# Fitting a minibinder to VSAL_I2591

A phenylalanine closes the target sequence, and side chains from a helix and two strands of the starting minibinder gather around it. The target is the UPF0231 protein VSAL_I2591 from Aliivibrio salmonicida.

Target: MDYEFKKNTLDGTYHANFSMGHEAMGRWLVEDVAKDTELLAELYKQIAAVKNTQDEWKLSGKVMTLVLTDQEVIVQENALFENSEEEFEEDIHIYDDECISVCGLEDFETMLQSWEAFIRRF

Starting binder: QIELDESEFLDVVDNLEGVSAEDIIMRAKDEKDENGNEILVITYTLEATLDNGEEVTFRYTKEERRHHHHQ

Co-folded model of the target and the binder:
């Protein structure tokens, strides 16, 4: 998982771009985490709590849901969870790069630390 | 492009005299070193416009070794 964080110094906005397959992670990071230091502290606590366990921790945002486990982290759109019981489309429900992102727990933690360092320094 | 060390880069970001900064960028990329060990290459970039209208890019690159408890 490769990523880019950007601050536009003209308008003070932050942006995140992630490698193919991880676009949902970037949207979640900018929209749901942003500069929320209380949420970041909770995320680090829960990352530590799931390590070397069979536990799962779940955080539902407005449009995205995060799932933490020891092996993997999943970010996906809430609409995918709501639609899992209804097979209402002949169009495939594709789990494409815009709807779901999966990465390792250590990669997720490193990414969060990089985001926090970026928004605090710049 | 102007290559800097960390302290030089941060000094430029903090002391923008005679330049207009547009974007501060951090890129993280998974790579391997010459021994095949996994590393994270982190590149910081400041895109700025000088008073004469010339665009300049300041850059700082570091590498971080990945540590996995189960390795």
């Amino acid at each position: 998982m490769d990523y880019e964080f950007k601050k536009n110094t003209l308008d003070g906005t932050y942006h995140a771009n992630f490698s193919m397959g991880h676009e949902a992670m970037g949207r979640w990071l900018v929209e749901d985490v942003a500069k929320d230091t209380e949420l970041l502290a909770e995320l680090y606590k829960q990352i530590a709590a799931v390590k070397n366990t069979q536990d799962e921790w779940k955080l539902s945002g407005k449009v995205m849901t995060l799932v933490l486990t020891d092996q993997e982290v999943i970010v996906q759109e809430n609409a995918l969870f709501e639609n899992s019981e209804e097979e209402f489309e002949e169009d495939i429900h594709i789990y494409d790069d815009e709807c779901i992102s999966v990465c390792g727990l250590e990669d997720f933690e490193t990414m969060l630390q990089s985001w926090e360092a970026f928004i605090r320094r710049f | 492009q102007i290559e800097l060390d960390e302290s030089e880069f941060l000094d430029v970001v903090d002391n923008l005299e005679g330049v207009s900064a547009e974007d501060i960028i951090m890129r993280a990329k998974d790579e391997k070193d010459e021994n095949g060990n996994e590393i994270l290459v982190i590149t910081y970039t400041l895109e700025a416009t000088l008073d004469n209208g010339e665009e300049v890019t300041f850059r700082y690159t570091k590498e971080e070794r990945r540590h996995h408890h189960h390795q």

That phenylalanine is F122. The binder's first helix lies against it and neighboring R121, while the binder's first strand pairs with the target backbone at Y3, F5, K7 and T9.

All structures and binding changes here are computed, with no measurement to confirm them. Each candidate is made from, and compared with, the parent sequence, meaning the best design so far.

## Candidate 1

Changing R to K at position 27 scores level with the parent sequence, which stays. Either side chain forms a salt bridge from the first strand to target E4, so the two positive groups appear interchangeable.

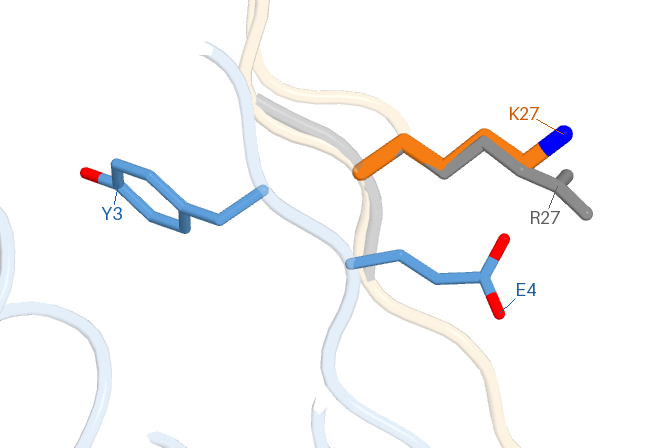
R to K at position 27 near target Y3 and E4, with the old side chain gray, the new one orange and target residues blue. In every panel, a dashed line is a polar contact in that particular model; the text counts only contacts that most of the models share.

## Candidate 2

M to L at position 26 is computed to be neutral and is not kept. Leucine, also hydrophobic, preserves the packing against target Y3, F5 and F118 and the backbone hydrogen bond to F5.

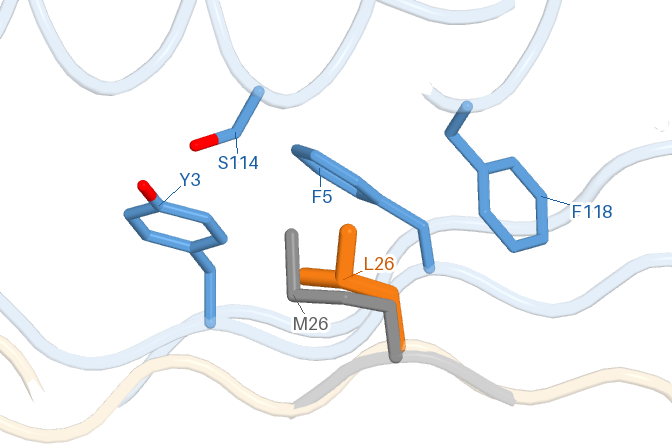
M to L at position 26, with target Y3, F5 and F118.

## Candidate 3

I to V at position 24 is expected to reduce affinity, so isoleucine stays. One carbon shorter, this strand residue still meets target F118 and F122 but no longer reaches T9, which may explain the cost.

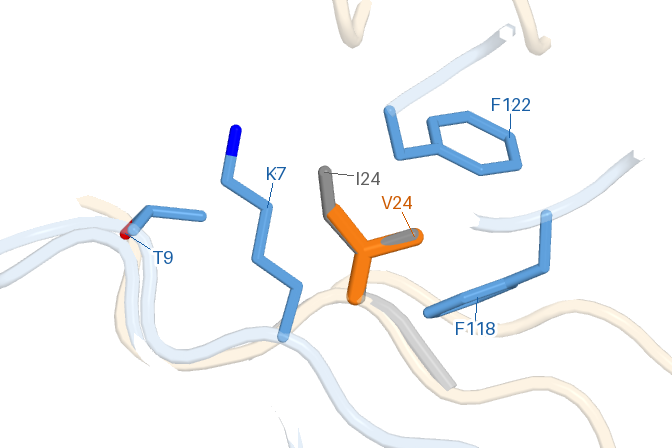
I to V at position 24, with target T9, F118 and F122.

## Candidate 4

With L to H at position 40, predicted binding is about the same, and leucine remains. From the second strand, leucine only grazes target Y3 and T110. Histidine rests against both and hydrogen-bonds to Y3, without evident benefit.

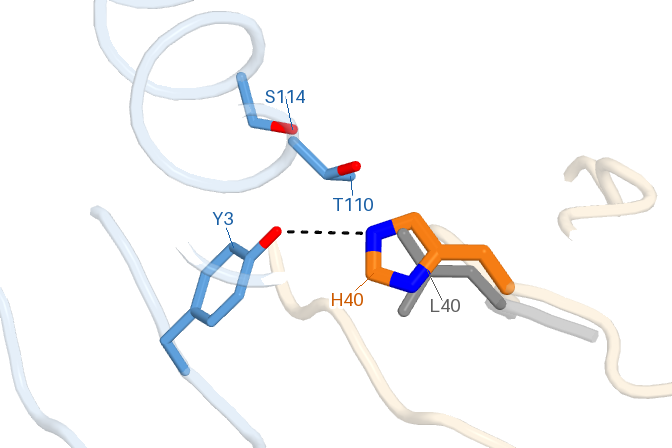
L to H at position 40, with target Y3 and T110.

## Candidate 5

D to W at position 30, H to N at 68 and H to K at 70 together score on a par with the parent sequence and are dropped. Tryptophan removes a negative charge near target D2 but loses a hydrogen bond to the M1 backbone, possibly an even trade. In the binder's tail, N68 skims target E106, and position 70 still has no lasting contact.

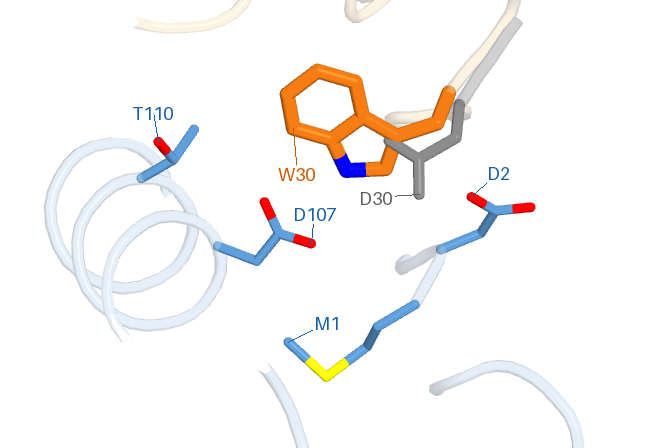
D to W at position 30, with target M1 and D2.

## Candidate 6

Combining L to Y at position 10, M to W at 26 and R to Y at 27 is computed to be neutral, and none is retained. Binder Y10 adds a hydrogen bond to target R121, and W26 reaches target S114. However, Y27 gives up the salt bridge to target E4, and binder V13 and I24 lose target F122 and F118, respectively. Gains and losses may cancel.

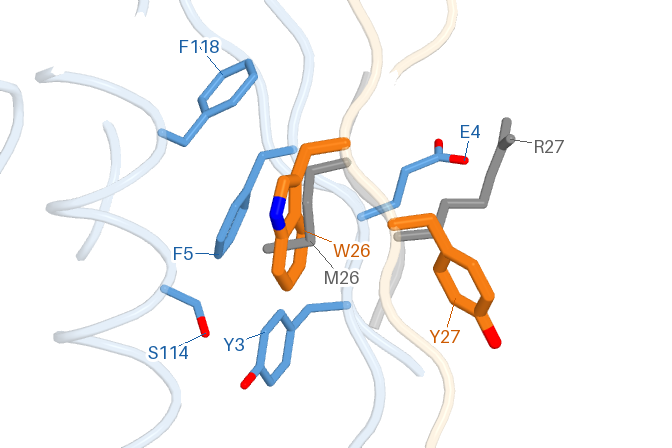
M to W at position 26 and R to Y at 27, with target E4, F5 and S114.

## Candidate 7

R to K at position 66 scores slightly above the parent sequence and is carried forward. Both versions of this loop residue form a salt bridge with target D107, so the contacts leave the small gain unexplained.

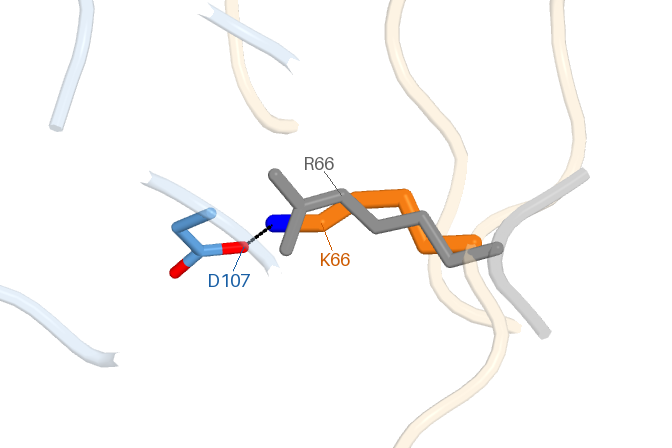
R to K at position 66, with target D107.

## Candidate 8

With A to S at position 21, I to V at 24 and Y to H at 44, the design is predicted to bind more tightly and becomes the parent sequence. Position 21 trades a backbone hydrogen bond to target T9 for a light touch on target L10. V24 again loses T9, but binder E22 now packs there. On the second strand, H44 meets target F122 as tyrosine did.

Valine alone is unfavorable in candidate 3, so its companions probably compensate, though neither can be credited separately.

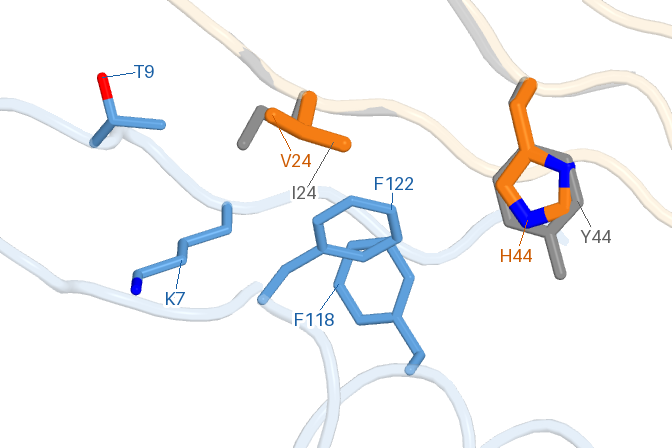
I to V at position 24 and Y to H at 44, with target T9, F118 and F122.

## Candidate 9

M to L at position 26 plus E to K at 64 is slightly superior by the score, and both join the parent sequence. Leucine keeps methionine's aromatic partners. Position 64, on the third strand, goes from no stable contact to brushing target T110 and Q113. Lysine may suit a target helix bearing acidic E106 and D107, but it is never tested alone.

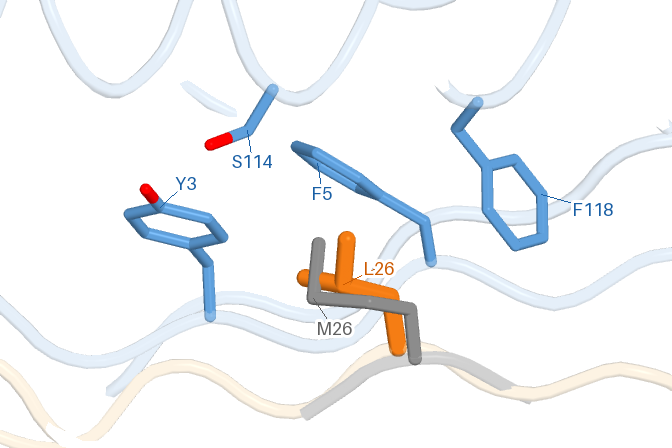
M to L at position 26, with target Y3, F5 and F118.

## Candidate 10

D to L at position 23 with H to L at 70 leaves expected affinity about where it was, and neither is adopted. Strand position 23 shifts its packing from target K6 to N8, while tail position 70 finds no steady partner either way.

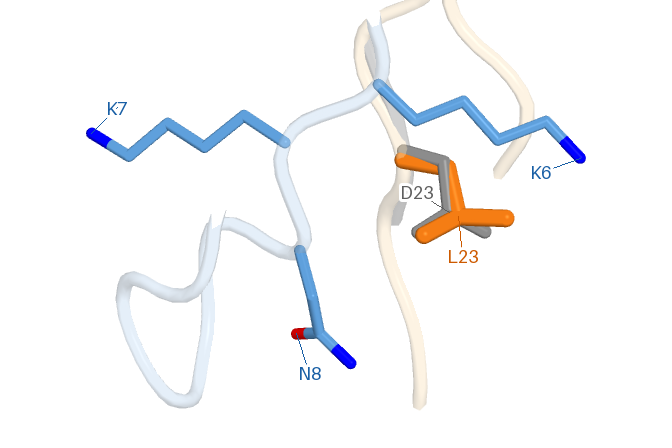
D to L at position 23, with target K6 and N8.

## Candidate 11

On its own, D to L at position 23 also ties with the parent sequence and is set aside. The same shift from target K6 to N8 appears, suggesting that the negative charge here is dispensable.

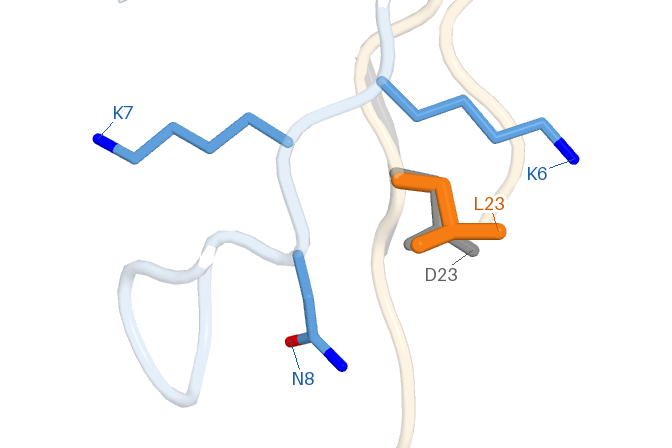
D to L at position 23, with target K6, K7 and N8.

## Candidate 12

I to Y at position 25, A to H at 28 and K to T at 64 are together computed to be unfavorable and are discarded. Y25 and H28 keep their predecessors' partners, while T64 loses its light contact with the target helix. Nearby, binder V24 loses target F118, L26 loses target Y3, and R27 loses its salt bridge to target E4. The added bulk may unsettle the strand.

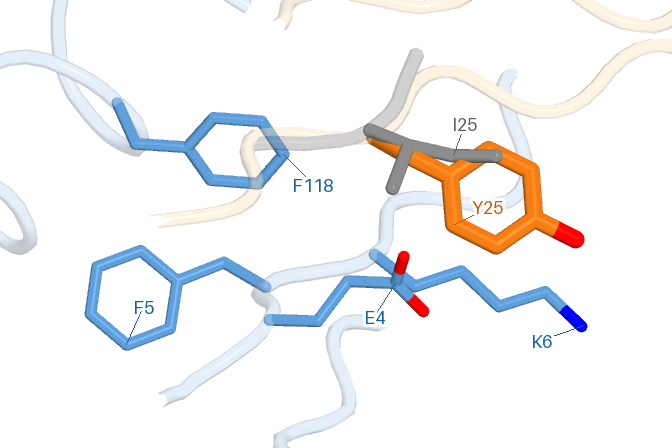
I to Y at position 25, with target E4 and K6.

## Candidate 13

The design with V to W at position 24, A to F at 28 and H to R at 68 scores far below the parent sequence and is rejected. W24 gains target T9 but loses F118, F28 adds target F5 and S114, and R68 loses a faint contact with target E106. Binder F9, L10 and V13 all leave target F122, suggesting that the large rings displace the binder's helix.

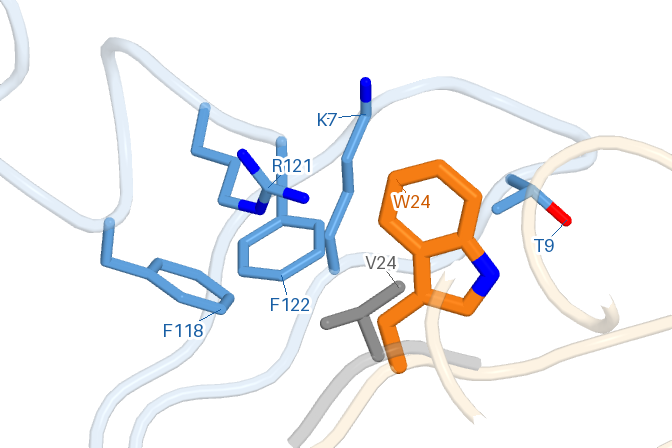
V to W at position 24, with target T9, F118 and F122.

## Candidate 14

Q to N at position 71 makes no appreciable difference to the score, so glutamine stays. Neither amide holds a steady target contact from the end of the binder's tail.

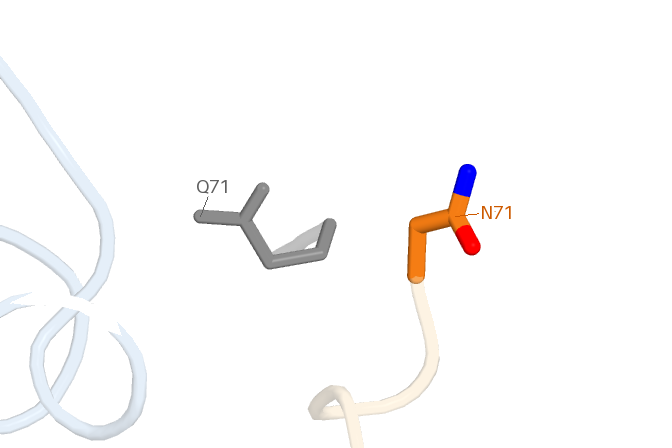
Q to N at position 71, with the old binder overlaid on the new pose and no target residue near enough to draw.

## Candidate 15

E to M at position 22 with D to F at 23 is predicted to bind about as tightly as the parent sequence, which stands. Position 22 hydrogen-bonds to target T9 through its backbone, which methionine preserves. F23 spans target K6 and N8, where aspartate meets only K6, with no apparent reward.

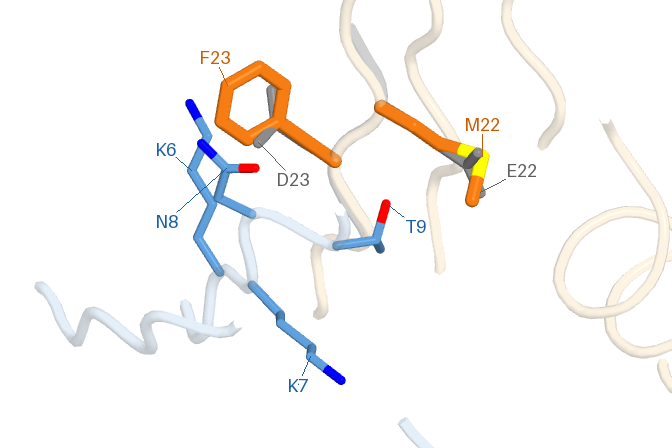
E to M at position 22 and D to F at 23, with target K6, N8 and T9.

## Candidate 16

With V to S at position 24, the design is predicted to bind more weakly, and valine is retained. Serine keeps the backbone hydrogen bond to target K7 but loses F118 and F122, and binder F9 and L10 also leave F122. A small polar group seems a poor partner for these rings.

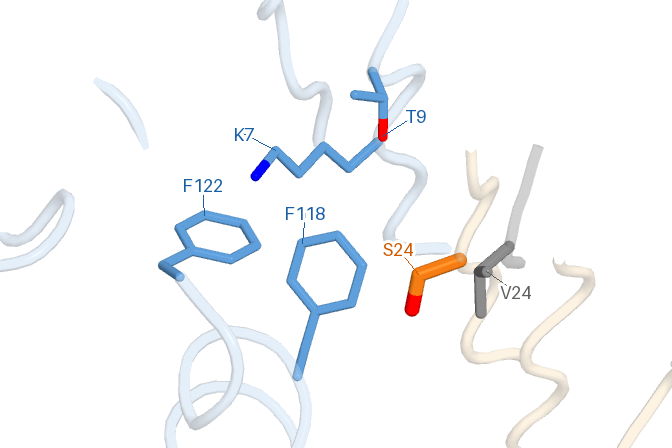
V to S at position 24, with target K7, F118 and F122.

## What this target wants

The best design is candidate 9, which scores far above the start and has a confidently predicted interface. Its new residues are S21, V24, L26, H44, K64 and K66.

Final binder: QIELDESEFLDVVDNLEGVSSEDVILRAKDEKDENGNEILVITHTLEATLDNGEEVTFRYTKEKRKHHHHQ

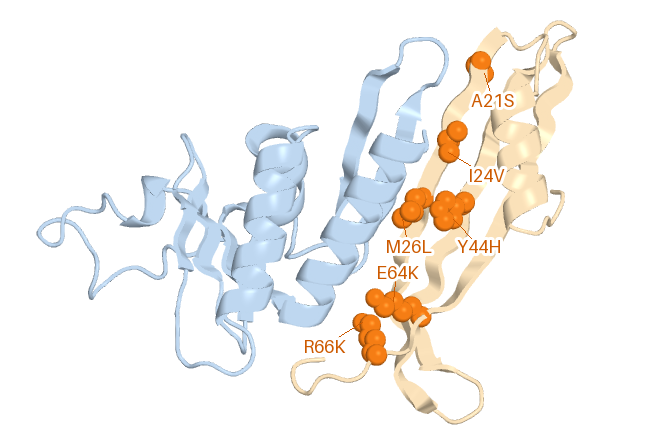
The final complex, with the target pale blue, the binder pale orange and side chains that differ from the start as orange spheres.

The predictions favor a binder strand whose positions 22, 24, 26 and 28 pair with the backbone of target T9, K7, F5 and Y3. Position 24 does best with a medium, branched hydrophobic side chain against target F118 and F122: isoleucine in the starting context, with valine working alongside S21 and H44. Position 26 accepts methionine or leucine, and binder F9, L10, V13 and H44 complete the packing around F122.

Around this core, the favored design pairs binder D14, R27 and K66 with the opposite charges of target R121, E4 and D107. Side chains at binder positions 22, 23, 70 and 71 appear tolerant of change.

The predictions argue against serine at 24, and against the combinations that put rings at 28 and at 24 or 25. Extra contacts elsewhere do not seem to repay lost packing on target F118 and F122.